# Designing a nanobody against FliT

The target is the flagellar biosynthesis protein FliT from Oxalobacteraceae, possibly just one domain of it.

Target sequence: MTPQLELMECYEQIAPLTGRMLERARAGDWDALVILGQQFRSFVERLKGIELPAPLEPSQLMRKHNLLSRILADDAEIRDIVAPELAQLSSLLGNMHRQQHLNHAYGQ

Starting nanobody: EVQLVESGGGVVQPGGSLRLSCVASRIDVSETRMAWYRQTPGNQRDWLATILTNGRTYYADSVKGRFTVSRDNAKNTVYLQMNSLRPEDTALYYCRDFSYGYWGQGTLVTVSS

Co-folded model of the target and the binder:
């Protein structure tokens, strides 16, 4: 698998994952949210390890933008639901604040 | 040890209304996230509505605008007000707490034309 395809595969997996995380946050099922957050962290670490030898194709870049927009919106809403609630947040907030790391991984 | 008892189910015509109650013991409903789910035979329980400890509420798209979750802390009770009922709302309805993960026994709602 090329680095560009591996990177796009990660985004394709993360976007539905943040959707499921948001559903669990809204439901109040934060034990499930923490489990999903661990999977989210896994994908972000994988993204951080990908070096692109060449830029993404224009269609891939557009797709990445769309997926990232969904991920950012879900993360923001998850954070808004969870932040006023109880102390188990430290692990979840760490996972939900990975936004900066995703941006930095692709600003290189 | 925690006990959740749902009630208020019954038979109602389409377009009708019901209010379900979930009375809790050995848990304070004001200090836990509480939710309503429903289940049809052969299917998983579907999440419907949640009330958070701070009082904020969330709803599944299928019931948004028709169902309202609320609580009465003095009675240690959570409610589900169901309006504009449809035949597809026929199910066994459960409440759940998210501090300990307990479920009630369920109350049956039948919407029949």
């Amino acid at each position: 698998m090329t680095p560009q395809l591996e990177l796009m595969e990660c985004y394709e997996q993360i976007a539905p994952l943040t959707g499921r995380m948001l559903e669990r946050a809204r439901a109040g099922d934060w034990d499930a949210l923490v489990i999903l957050g661990q999977q989210f962290r896994s994908f972000v670490e994988r993204l951080k390890g990908i070096e692109l030898p060449a830029p993404l194709e224009p269609s891939q870049l557009m797709r990445k933008h769309n997926l990232l927009s969904r991920i950012l919106a879900d993360d923001a809403e998850i954070r808004d639901i969870v932040a006023p609630e109880l102390a188990q947040l430290s692990s979840l907030l760490g996972n939900m604040h990975r936004q900066q790391h995703l941006n930095h991984a692709y600003g290189q | 040890e925690v006990q959740l008892v749902e009630s208020g189910g019954g038979v109602v015509q389409p377009g009708g209304s019901l209010r379900l109650s979930c009375v809790a013991s050995r848990i304070d409903v004001s200090e836990t996230r509480m939710a309503w789910y429903r289940q049809t035979p052969g299917n998983q329980r579907d999440w419907l509505a949640t009330i958070l400890t701070n009082g904020r509420t969330y709803y599944a798209d299928s019931v948004k605008g028709r169902f309202t979750v609320s609580r009465d802390n003095a009675k240690n009770t959570v409610y589900l007000q169901m309006n504009s009922l449809r035949p597809e709302d026929t199910a066994l309805y459960y409440c759940r707490d998210f501090s300990y993960g307990y479920w009630g026994q369920g109350t049956l709602v039948t919407v029949s034309s």

The site on FliT has two mostly helical stretches: R24 to W30, which includes the loop residues G28 and D29, and the region from D80 to Q88. Numbering is sequential along each chain and follows no antibody scheme.

Every structure and binding outcome here is computed, and none is measured. Each variant is compared with the reference, the best design so far.

## 1. A35E

Would the A35E variant bind better or worse than the reference?

Result: Far worse, by prediction. The binder's A35, in CDR1, only grazes target A27, and with glutamate the complex has no reliable pose. A longer, charged side chain probably fits poorly here.

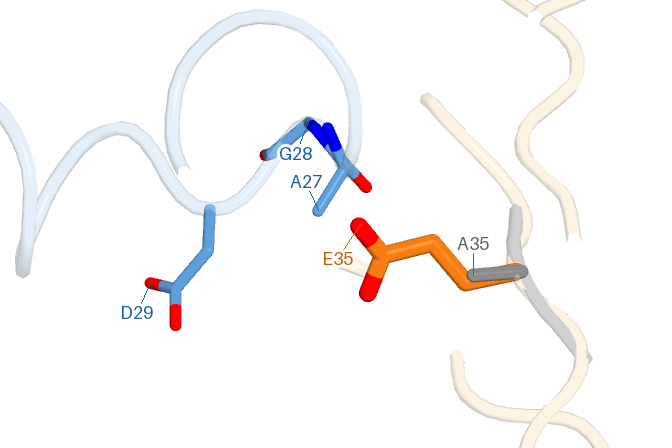
A35E near target A27, G28 and D29, with the old side chain gray, the new one orange and target residues blue. Here and below, any dashes link polar atoms that lie close in one sampled model; a bond that most other predictions lack is treated as absent in the text.

## 2. R56W

Does R56W make the binder bind better?

Result: No, predicted binding is much worse. In CDR2, R56 forms a salt bridge with target D80 and a hydrogen bond to its backbone. Bulky, neutral tryptophan cannot supply that charge pairing, and the variant's placement is uncertain.

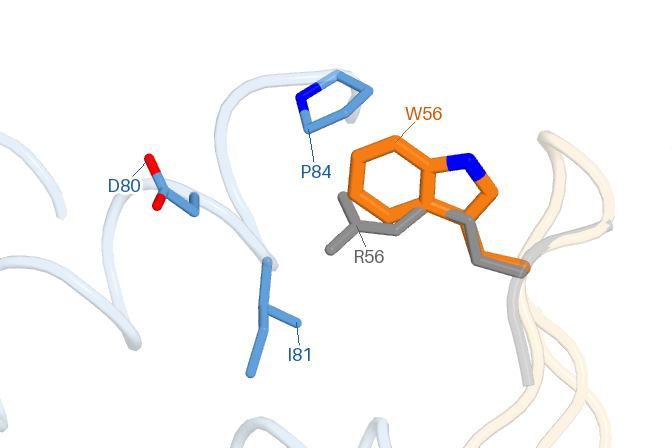
R56W beside target D80, I81 and P84.

## 3. R33F

Does R33F favour binding or disfavour it?

Result: The prediction strongly disfavours it. R33, in CDR1, hydrogen-bonds to the backbone of target G28 and lies against G28 and W30. Phenylalanine yields no dependable complex, perhaps because its ring cannot donate that bond.

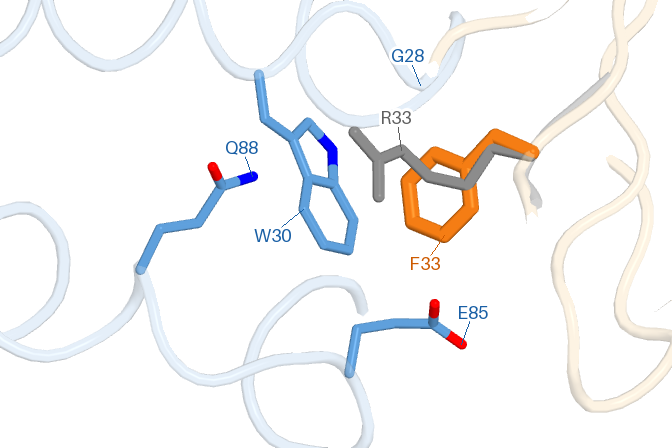
R33F overlaid near target G28, W30, E85 and Q88.

## 4. T53P

Does the T53P variant outperform the reference?

Result: No, it is predicted to fall far short. T53, in CDR2, rests against target E85 and hydrogen-bonds to it. Proline has no hydroxyl and constrains the backbone, and either could explain why no clear pose emerges.

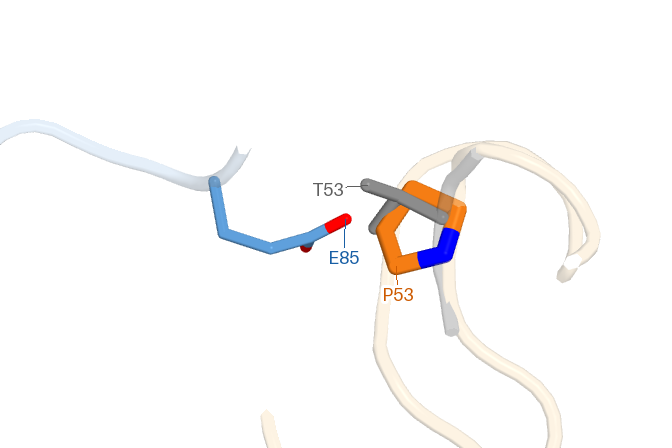
T53P overlaid beside target E85.

## 5. R33E

Would R33E bind better or worse than the reference?

Result: Far worse, in the model, with no trustworthy pose. Glutamate reverses the charge and cannot replace arginine as a donor to the backbone of target G28. The target's nearby E85 may also repel it.

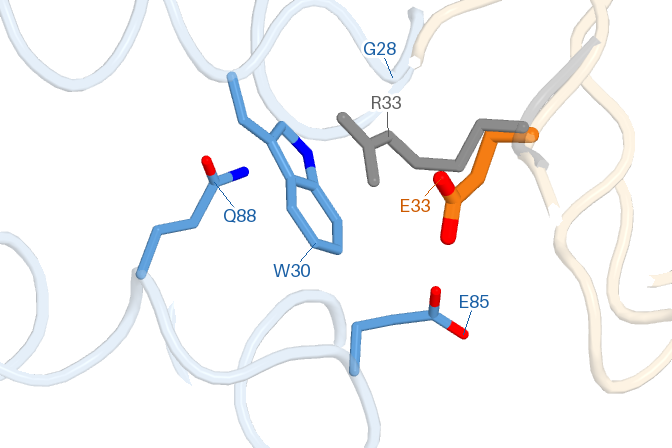
R33E overlaid near target G28, W30, E85 and Q88.

## 6. R33N

Does R33N improve binding?

Result: No, predicted binding drops steeply. The pose shifts, and N33 merely brushes target I81, P84 and E85 instead of holding G28 and W30. The binder's T53 and N54 lose their hydrogen bonds to E85, and its R96 loses a salt bridge to target D29. Asparagine can donate hydrogen bonds, so arginine's reach or charge seems to matter too.

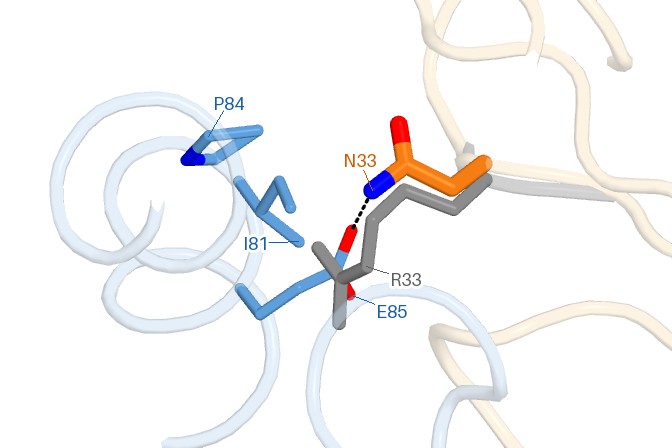
R33N in the new pose, near target I81, P84 and E85.

## 7. R96S

Does R96S help binding or hinder it?

Result: It is predicted to hinder it severely. R96, in CDR3, pairs with the negative charge of target D29. Short, neutral serine cannot form that salt bridge, which may be why the binding arrangement is unresolved.

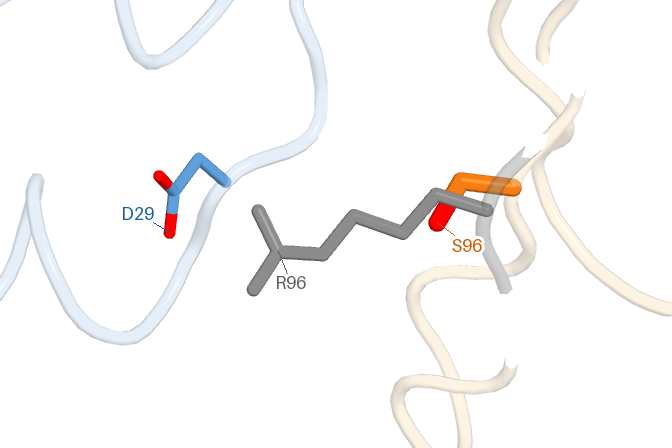
R96S near target D29.

## 8. F98V

Does the F98V variant outperform the reference?

Result: Yes, it is predicted to outperform it. In CDR3, F98 lies against target A27, G28 and D29, while valine keeps only G28 and D29. Losing a contact does not explain a gain, but a compact side chain may sit more easily against this loop. F98V is carried forward into the new reference.

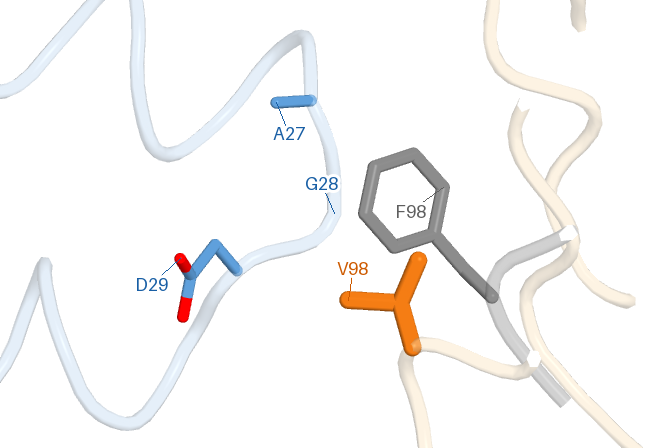
F98V against target A27, G28 and D29.

## 9. L52V

Would L52V bind better or worse than the reference?

Result: Much worse, by prediction. Leucine and valine at this CDR2 position both touch target E85, but the variant loses the hydrogen bond from the binder's N54 backbone to E85. The shorter side chain, branched close to the backbone, may alter how CDR2 sits.

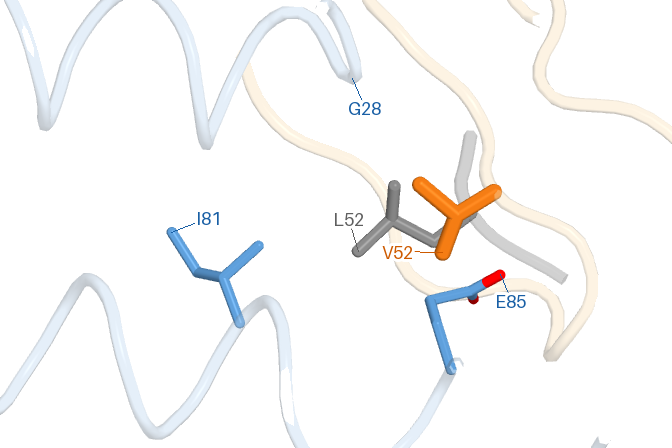
L52V near target G28, I81 and E85.

## 10. V98L

Does V98L make the binder bind better?

Result: No, it is expected to bind worse. Valine meets target G28 and D29, whereas leucine meets only G28, and the binder's R96 loses its salt bridge to D29. Since valine also beats phenylalanine, compactness seems to count for more here than extra hydrophobic surface.

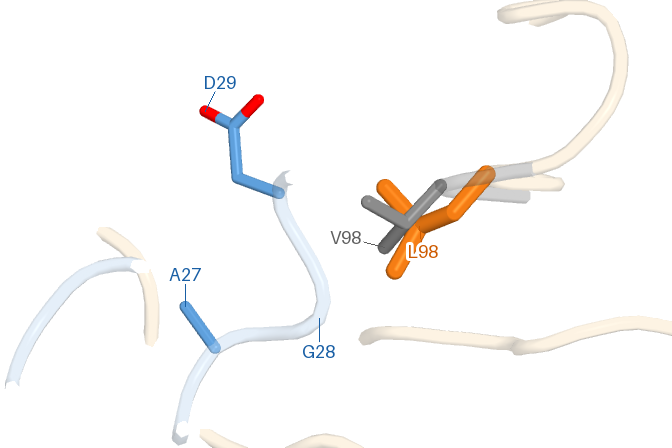
V98L beside target A27, G28 and D29.

## 11. R56E

Does R56E favour binding or disfavour it?

Result: The model heavily disfavours it and finds no convincing pose. In the current reference, R56 hydrogen-bonds to the backbone of target D80, without the earlier salt bridge. Glutamate cannot donate that bond, and it probably brings like charges together.

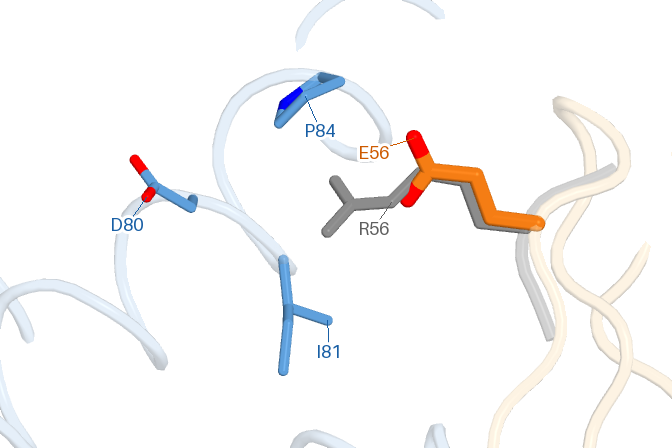
R56E overlaid near target D80, I81 and P84.

## 12. R33I

Does the R33I variant outperform the reference?

Result: No, its predicted binding is far poorer, and its placement is unclear. Isoleucine might pack against target W30, but it cannot make arginine's bond to the G28 backbone. As with phenylalanine, hydrophobic surface seems an inadequate substitute.

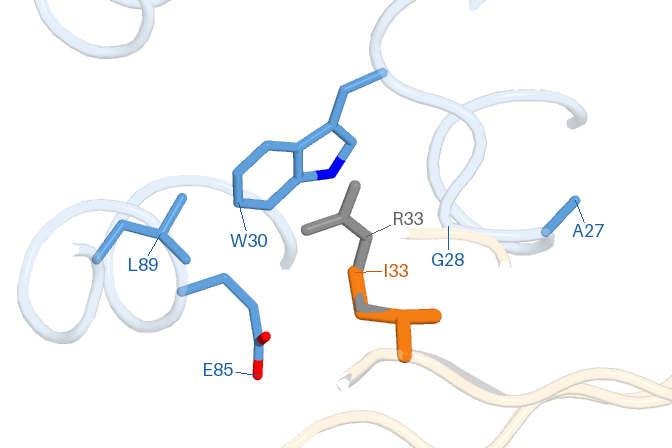
R33I overlaid near target A27, G28, W30, E85 and L89.

## 13. T53P

With V98 now in place, would T53P bind better or worse than the reference?

Result: Far worse again, by prediction, with no reliable pose. T53 now hydrogen-bonds to target E85 and Q88, with a backbone bond to E85 as well. Proline lacks both the hydroxyl and the backbone NH, so it probably cannot sustain this network.

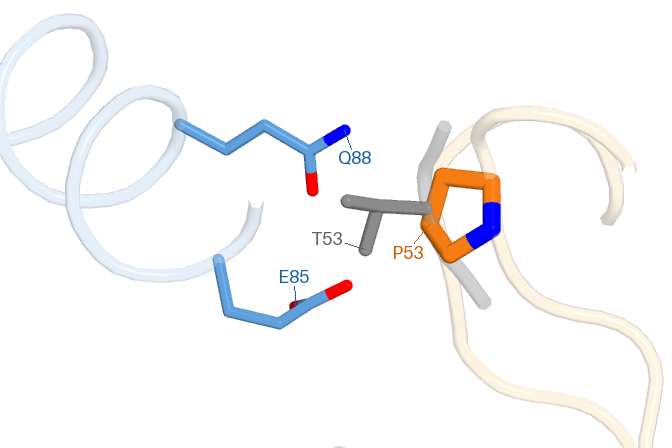
T53P beside target E85 and Q88.

## 14. R56V

Does R56V improve binding?

Result: No, predicted binding goes down. Arginine's bond to the backbone of target D80 disappears, and valine makes no lasting contact with FliT. The cost is smaller than with tryptophan or glutamate, perhaps because valine adds neither bulk nor negative charge.

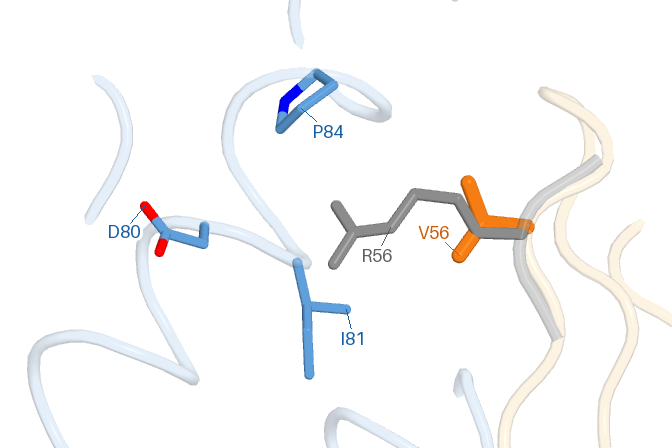
R56V near target D80, I81 and P84.

## 15. R56L

Does R56L help binding or hinder it?

Result: It is predicted to hinder it. Leucine is longer than valine, yet it also gives up the bond to target D80 and finds no stable partner. There seems to be no hydrophobic patch within easy reach.

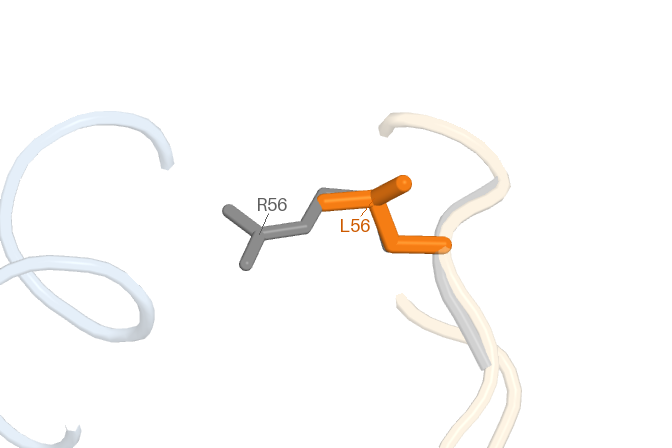
R56L in the new pose, with no target residue close enough to draw.

## 16. R96F

Does the R96F variant outperform the reference?

Result: No, it underperforms in the model. The salt bridge to target D29 is gone, and phenylalanine makes no persistent target contact in exchange. Together with serine, this suggests that the positive charge is useful in these designs.

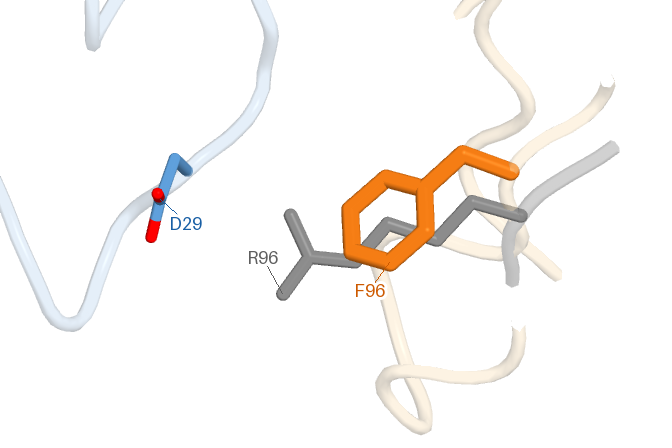
R96F near target D29.

## 17. L52Y

Would L52Y bind better or worse than the reference?

Result: Better, by prediction. Leucine touches only target E85. Tyrosine packs against G28, W30, I81 and E85, and hydrogen-bonds to W30 and the A25 backbone. The binder's R33 also gains packing and a salt bridge with E85, while the N54–E85 bond and the R96–D29 salt bridge are lost.

A long aromatic side chain with a polar tip spans both stretches of the site, which plausibly outweighs those losses. L52Y joins F98V in the new reference.

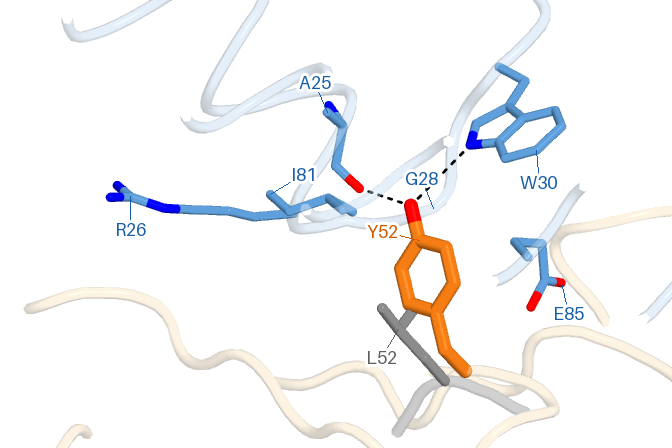
L52Y among target A25, R26, G28, W30, I81 and E85.

## 18. A35S

Does A35S make the binder bind better?

Result: No, predicted binding stays about the same. Alanine grazes target A27, and serine adds a hydrogen bond to its backbone. The bond may only repay the cost of taking a hydroxyl out of water. The reference keeps A35.

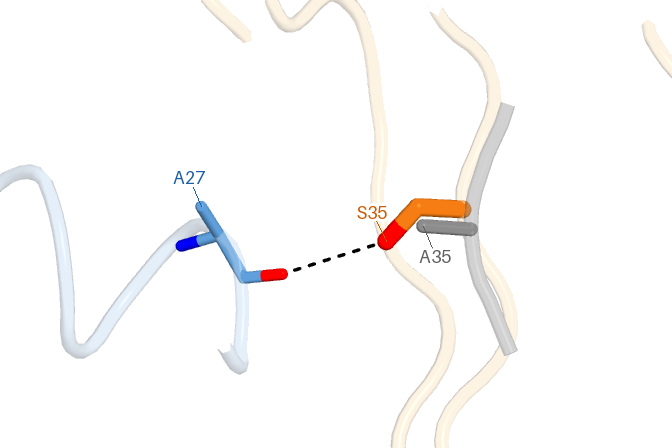
A35S beside target A27.

## What FliT wants from a binder

The best design carries F98V and L52Y. It is predicted to bind better than the starting nanobody, with moderate confidence in the modelled interface.

Final sequence: EVQLVESGGGVVQPGGSLRLSCVASRIDVSETRMAWYRQTPGNQRDWLATIYTNGRTYYADSVKGRFTVSRDNAKNTVYLQMNSLRPEDTALYYCRDVSYGYWGQGTLVTVSS

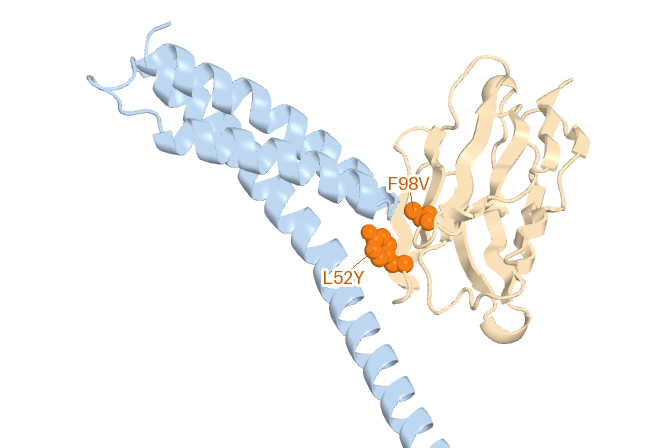
The final complex, with FliT pale blue, the nanobody pale orange and the changed side chains as orange spheres.

The predictions favour a binder that hydrogen-bonds to the target's backbone at A25, A27 and G28 while also holding E85. Arginine at binder position 33 and tyrosine at 52 each link the two stretches, and threonine at 53 supplies hydrogen bonds to E85. Compact valine suits position 98, against target G28 and D29, and position 35 accepts small alanine or serine.

The binder's W47, T50 and Y58 complete the interface around target R26, A27 and I81, though no variant tests them. Arginines at 56 and 96 beat every replacement tried, but neither keeps a steady contact in the final model, so their value there is less certain.

The predictions argue against replacing R33, against glutamate at 35 or 56, and against proline at 53. They also disfavour valine at 52, larger hydrophobic side chains at 98, and trading an arginine that faces the target's acidic residues for a hydrophobic side chain.